# Substitutions in a nanobody against a PaaI family thioesterase

The target was a PaaI family thioesterase from Actinomycetota, possibly a single domain of the protein.

Target sequence: MTEMDEQTRQFLESQGAGELGDRMGIEFTKLSPEHSIARMPAEGNRQPVGLVHGGAYCVIGESLGSVSANIHAVPLGKYAVGVDINATHTRSIREGWVNADCRAVHLGRSMCVHEIVCTDDDGKRLSTIRITNFLKDR

Starting nanobody (VHH): EVQLVESGGGLVQAGGSLGLSCSASGLISRHNNLGWYRQAPGKQREFVARISSSGLAKYADTVKGRFTISRDNAKNTVYLQMNSLKPEDTAVYYCSSGDPFMNLYWGQGTLVTVSS

In silico complex, binder last:
Amino acid sequence: MTEMDEQTRQFLESQGAGELGDRMGIEFTKLSPEHSIARMPAEGNRQPVGLVHGGAYCVIGESLGSVSANIHAVPLGKYAVGVDINATHTRSIREGWVNADCRAVHLGRSMCVHEIVCTDDDGKRLSTIRITNFLKDR
Amino acid sequence: EVQLVESGGGLVQAGGSLGLSCSASGLISRHNNLGWYRQAPGKQREFVARISSSGLAKYADTVKGRFTISRDNAKNTVYLQMNSLKPEDTAVYYCSSGDPFMNLYWGQGTLVTVSS
Repeated sequence: MTEMDEQTRQFLESQGAGELGDRMGIEFTKLSPEHSIARMPAEGNRQPVGLVHGGAYCVIGESLGSVSANIHAVPLGKYAVGVDINATHTRSIREGWVNADCRAVHLGRSMCVHEIVCTDDDGKRLSTIRITNFLKDR
Repeated sequence: EVQLVESGGGLVQAGGSLGLSCSASGLISRHNNLGWYRQAPGKQREFVARISSSGLAKYADTVKGRFTISRDNAKNTVYLQMNSLKPEDTAVYYCSSGDPFMNLYWGQGTLVTVSS
């Protein structure tokens, strides 16, 4: 566990990454609107010929972007809804961990944009993801 | 409003078993995870277990293999079966739930005392 406030940490421990994220072994280690970090194992997330599934990168990117946007939205009396995600996968792995680093591109009152870079355990880029969340009133 | 009411706490000897239950009402979504935390004297509240509406369970490493979480969606009730209890399991056990707005709700707690 790294940098996140205690309330956010307890919420994530209680609720996890949701059913899909929990099945995939997604673990958050830092959460803030500006910078969030998570990882997931290759094990259990492979496509039929044994590489980490391209869709799995989208799931961890969606999870990071959505949580980051919601942390921003809560003080505004709003919540985030994902409306667009784009991913470009440039390298494959079979083993170890996918490490995902999520940084805000834009934190507005109506929308948030985050970029997520996924790397292997050696820091080599696997995927680059951009997600847009629309902020709605509660 | 969300209300969580725990029951089943008590005194038990080491090696024994105890079952806790928590009745939940007013949940914003029935798809929220339900869970258990505990707080021993002088310590921070710590995660014990959670369970999704479809039955996917996660456990803290310190309780794996000894504790089992389950839920009855029709009754909005979550259970914690605690076996092979140890003195370090002594704590107030809290039922928990969350909402889509990142709020976390707690019950009043039920005391479990494990004597040596």

The site centered on helical residues near the target's N-terminus, including Q10, F11, S14, Q15 and the acidic E19 and D22. It also took in helical N70, I71 and V74, Y79 on a strand and R138 in a loop. Numbering runs sequentially along each chain, not by an antibody scheme.

All structures and outcomes here were computed from predicted interfaces, not measured. Each variant was built on the current lead, initially the starting nanobody, and compared with it. Every substitution was in the nanobody.

## S52N+P100R

S52N+P100R ranked about level with the starting design. In CDR2, S52 had hydrogen-bonded to target E19, whereas asparagine only grazed E19 and D22. Neighboring S53 picked up a bond to E19, perhaps compensating. Neither residue at CDR3 position 100 made a lasting contact. The starting design remained the lead.

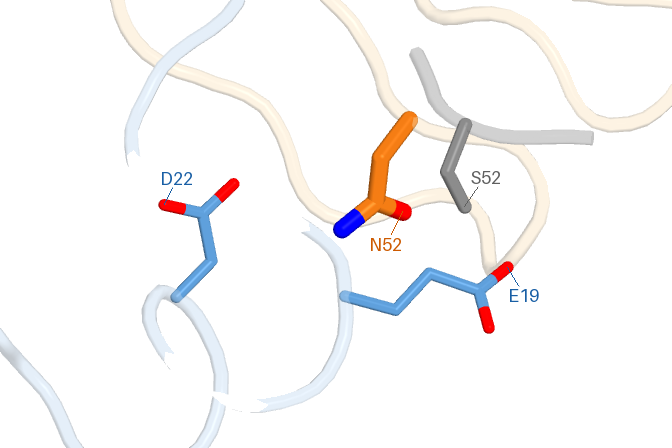
S52N beside target E19 and D22, with the old side chain gray, the new one orange and target residues blue. The close-ups each come from a single predicted structure, whose polar contacts are dashed; the description keeps to bonds found in a majority of the models.

## R50N+S54T+K58P+F101L

R50N+S54T+K58P+F101L ranked far worse and was dropped. The model could not place it reliably. In the lead, R50 had formed a salt bridge with target D22, K58 had bonded to that residue's backbone, S54 had bonded to E19, and F101 had rested against Y79 and R138. Removing positive charges beside an acidic patch plausibly hurt, but no substitution was isolated.

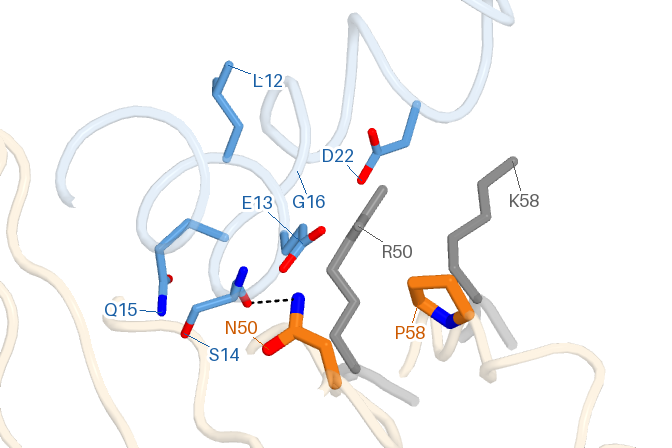
R50N and K58P near target L12 through G16 and D22.

## R50M+S54T

With R50M+S54T, predicted affinity fell, and the binding mode was uncertain. Methionine keeps much of arginine's length but cannot replace its salt bridge to target D22 or its hydrogen bond to the E13 backbone. Threonine kept a hydroxyl at position 54 while adding bulk near E19. Either could have contributed, and neither was kept.

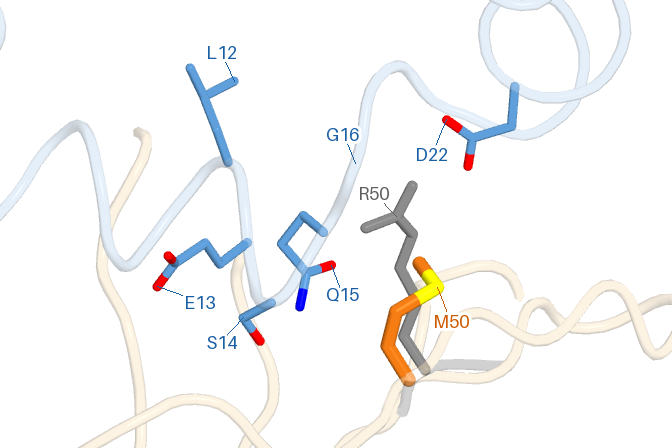
R50M near target E13, Q15 and D22.

## S54R+S96Q

S54R+S96Q was less likely to bind, by the model, and was set aside. The serines had hydrogen-bonded to target E19 and S14, respectively. Arginine might seem a good partner for E19, but target R23 lay nearby, and both replacements needed more room. Without a dependable predicted complex, repulsion and crowding remained guesses.

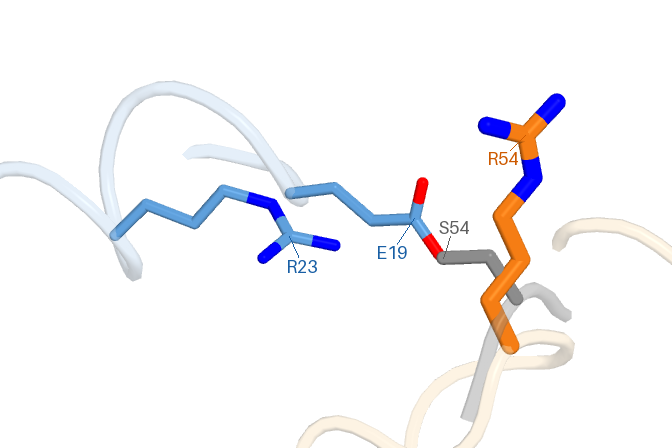
S54R beside target E19 and R23.

## L56V+L104K

For L56V+L104K, predicted affinity was far lower, so the lead stood. L56 in CDR2 had lain against target D22 and R23, and L104 in CDR3 against Q10, F11 and S14. Valine has less reach, and lysine could have brought a charge against the F11 ring. The model settled on no arrangement that could test either idea.

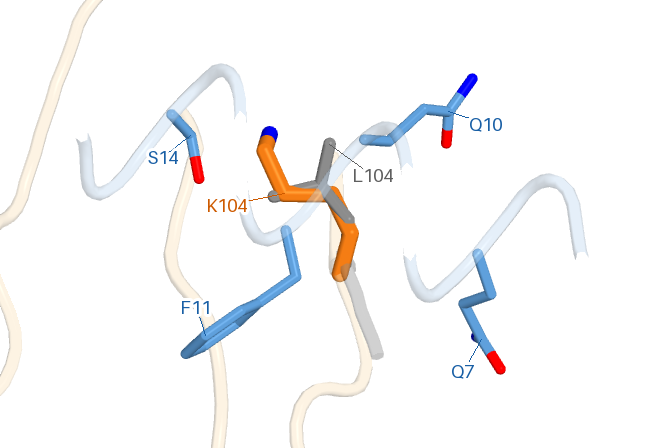
L104K near target Q7, Q10, F11 and S14.

## N33P+G35W+P100R+F101W

N33P+G35W+P100R+F101W ranked better and became the current lead. In CDR1, G35 had made no lasting contact, but tryptophan lay against target F11, S14 and Q15. P33 gave up asparagine's hydrogen bonds to Q15. In CDR3, W101 preserved the contacts with Y79 and R138, and R100 now reached Y79. Nanobody R50 moved its hydrogen bond from the E13 backbone to that of S14.

Filling the space above glycine with a broad aromatic ring was an attractive explanation, although the four substitutions shared the credit.

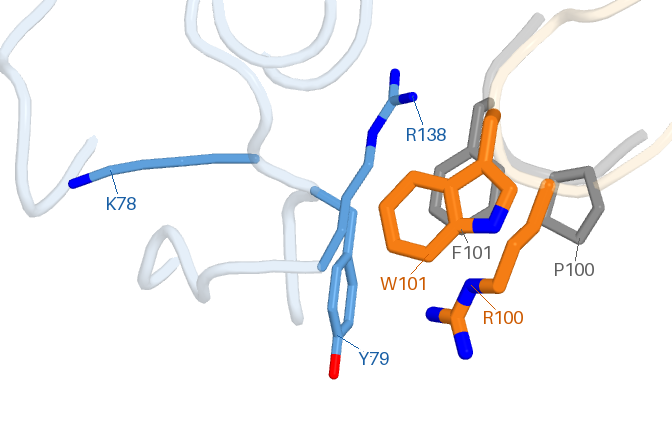
F101W and P100R beside target K78, Y79 and R138.

## R50E+W101F+N103Y+L104A

R50E+W101F+N103Y+L104A sharply lowered predicted affinity and was discarded, with no trustworthy complex to inspect. Glutamate put a negative charge where arginine had paired with target D22, and alanine removed most of the side chain that had covered Q10 and F11. Both were likelier culprits than F101, which had reached Y79 and R138 in the starting design, or the change at N103, which had only skimmed Q7 and F11.

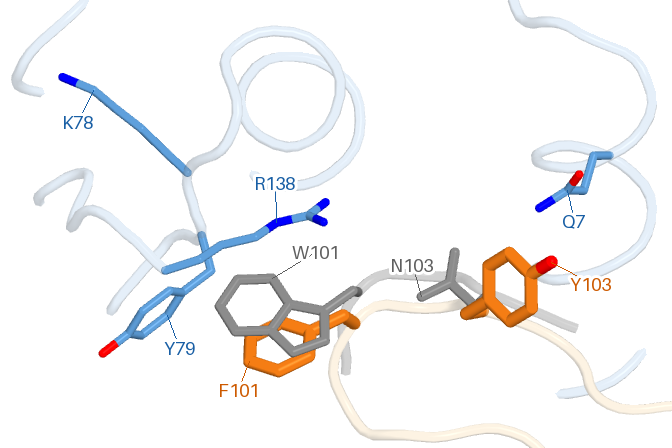
N103Y and W101F near target Q7, K78, Y79 and R138, with the variant overlaid on the earlier design's pose.

## S52N+S54G

With S52N+S54G, predicted affinity rose, and the variant took over as lead. N52 traded serine's hydrogen bond to target E19 for one to D22, while still touching E19. G54 lost its predecessor's bond to E19, but S53 gained one.

S52N had brought no gain alongside P100R. Here, glycine's flexibility may have let the loop position the amide better, though the surrounding design had also changed.

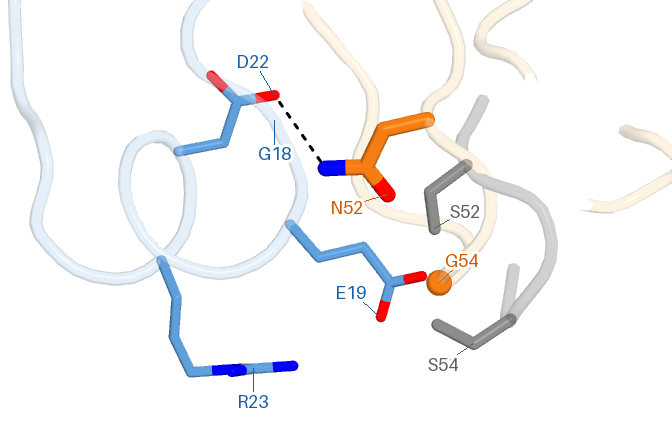
S52N and S54G near target G18, E19, D22 and R23.

## I28D+H31Y+N32K

I28D+H31Y+N32K ranked better and was carried forward. None of these CDR1 positions held onto the target before or after, and framework residues Y37 and R45 lost interactions with target Q10. The contacts did not explain the gain, though an effect on loop shape was possible.

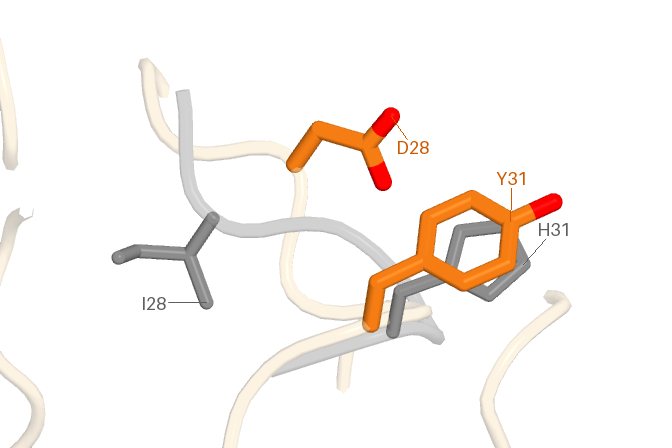
I28D and H31Y, with no target residue close enough to draw.

## N52I+L56I+N103D+L104Y

N52I+L56I+N103D+L104Y was much less likely to bind, by the model, and the lead was unchanged. Isoleucine could not supply N52's hydrogen bond to target D22, and L56I altered the shape resting against that same residue. In CDR3, a charge entered near F11 and a larger ring replaced the leucine touching Q7. The placement was too uncertain to separate these effects.

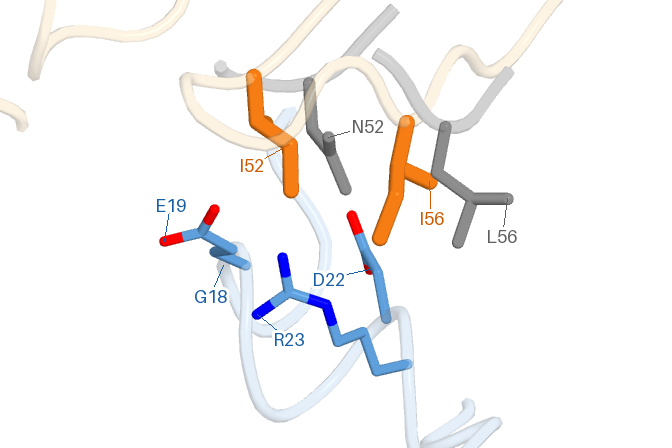
N52I and L56I near target E19, D22 and R23.

## R50Y+G98P

R50Y+G98P ranked far worse and was not kept. Arginine had bonded to the target's S14 backbone and lain along Q15 and G16. Tyrosine bonded instead to D22 and the G18 backbone, while proline lost G98's faint contact with F11. The nanobody shifted, and its P33 and W35 both left Q15. The new hydrogen bonds apparently could not make up for the disturbed fit.

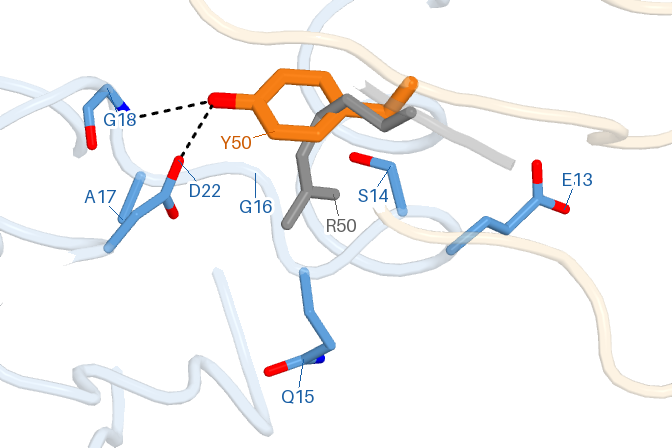
R50Y among target E13 through G18 and D22.

## S29F+L34V

S29F+L34V had higher predicted affinity and became the current lead. Neither CDR1 position engaged the target in either form. Elsewhere, the G54 backbone bonded to target E19, M102 reached L12, and L104 regained Q10, while R45 lost a bond to Q10. Any benefit was probably indirect, perhaps through the seating of the neighboring loops.

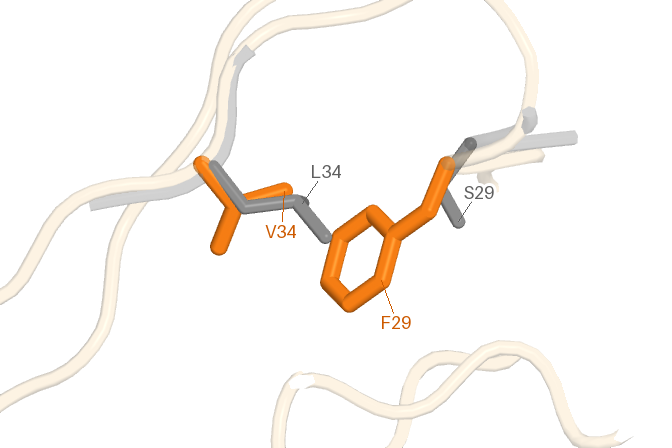
S29F and L34V, with no target residue near enough to show.

## S53N+R100K+L104P

With S53N+R100K+L104P, predicted affinity fell steeply, and the lead stayed in place. N53 touched target E19 without serine's hydrogen bond. K100 left Y79 and only brushed R138, and P104 kept F11 but lost Q7 and Q10. The nanobody also moved, pulling P33 and R50 off Q15. Losses across the site seemingly outweighed a restored salt bridge from R50 to D22.

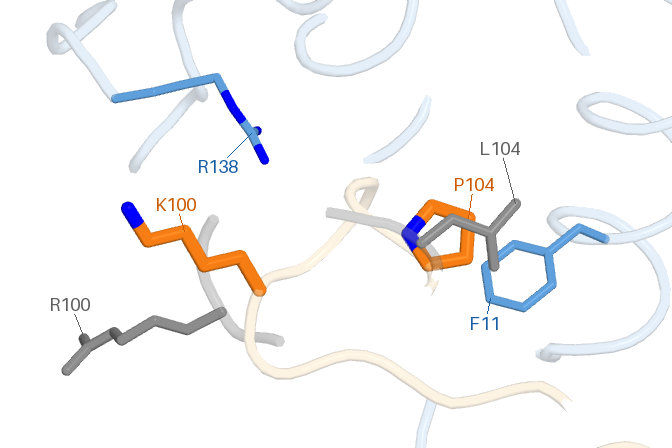
L104P and R100K near target F11 and R138, with the old binder overlaid on the new pose.

## N52S+D99A+N103Q+L104F

N52S+D99A+N103Q+L104F also ranked far worse and was dropped. S52 bonded to target E19 in place of D22, and positions 99 and 103 lost their slight contacts. Phenylalanine at 104 touched F11 but not Q7 or Q10, suggesting that hydrophobicity alone could not replace leucine's shape. In the altered binding orientation, W101 lost Y79 and P33 lost Q15.

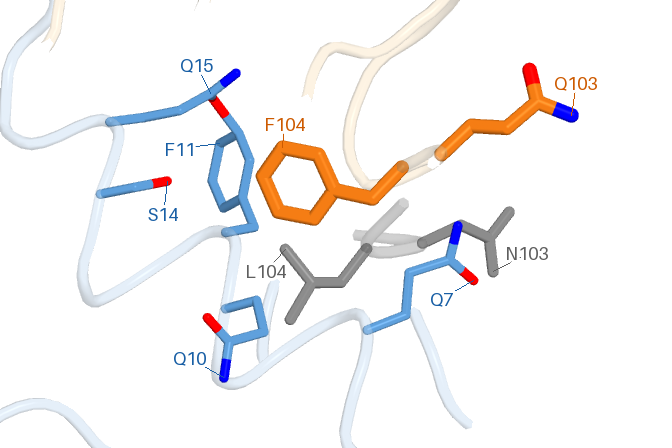
L104F and N103Q near target Q7, Q10, F11, S14 and Q15.

## L56I+D99L

L56I+D99L gave much lower predicted affinity and was not retained. L56 had rested against target D22, and isoleucine branches closer to the backbone. D99 had scarcely met F11, but replacing its carboxylate might have unsettled CDR3. With no reliable placement, the contacts could not explain so large a drop.

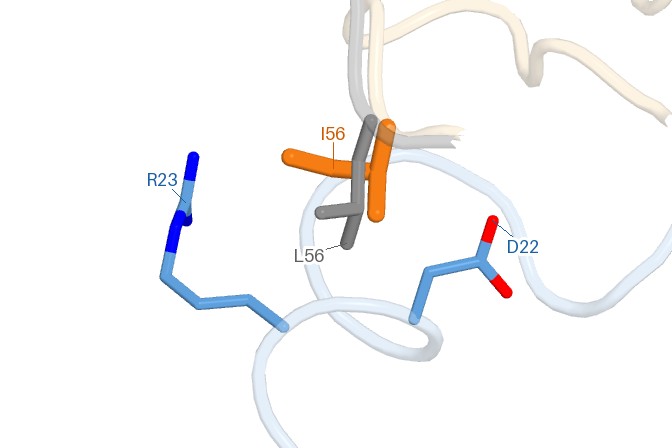
L56I near target D22 and R23, with the variant superimposed on the earlier design's pose.

## W35S+W101E+N103F

W35S+W101E+N103F was far less likely to bind, by the model, and did not replace the lead. S35 bonded to the target's S14 backbone but lost tryptophan's contacts with F11 and Q15. E101 formed a salt bridge with R138 but left Y79, while F103 only grazed F11. Exposed polar interactions compete with water, and these probably could not repay the lost aromatic surface.

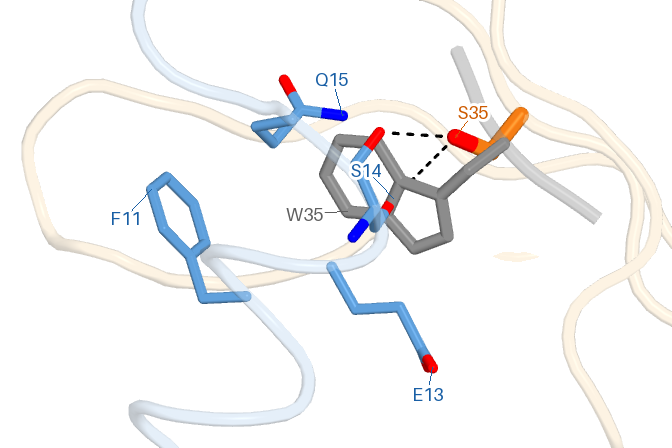
W35S beside target F11, E13, S14 and Q15.

## The resulting design

The best design was the lead reached with S29F+L34V. It also carried N33P+G35W+P100R+F101W, S52N+S54G and I28D+H31Y+N32K. It ranked far better than the start, and its interface was predicted with confidence.

Final sequence: EVQLVESGGGLVQAGGSLGLSCSASGLDFRYKPVWWYRQAPGKQREFVARINSGGLAKYADTVKGRFTISRDNAKNTVYLQMNSLKPEDTAVYYCSSGDRWMNLYWGQGTLVTVSS

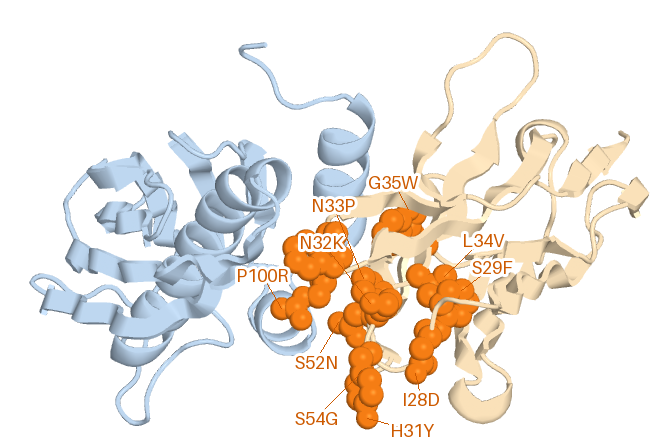
The whole final complex, with the target pale blue, the nanobody pale orange and side chains differing from the start as orange spheres.

## What the predictions favored

Around target F11, the predictions favored well-fitted hydrophobic side chains. Nanobody W35 covered F11, S14 and Q15, and L104 spanned Q7, Q10 and F11. M102, never varied, reached from T8, F11 and L12 across to N70, I71 and V74. Nearby, an aromatic residue at 101 suited Y79 and R138, with R100 also against Y79.

Along S14 and the acidic patch, they favored precisely placed polar groups: Y37 bonding to S14, R50 to its backbone, N52 to D22, and S53 and the G54 backbone to E19, with L56 against D22. Every variant replacing R50 ranked worse, although the final design lacked its salt bridge, so its reach along S14 to G16 may have mattered as well as its charge.

The predictions argued against replacing R50, L56 or L104, enlarging position 54, or trading the tryptophans for smaller polar residues. Because substitutions always came in groups, these preferences remain inferences about individual positions.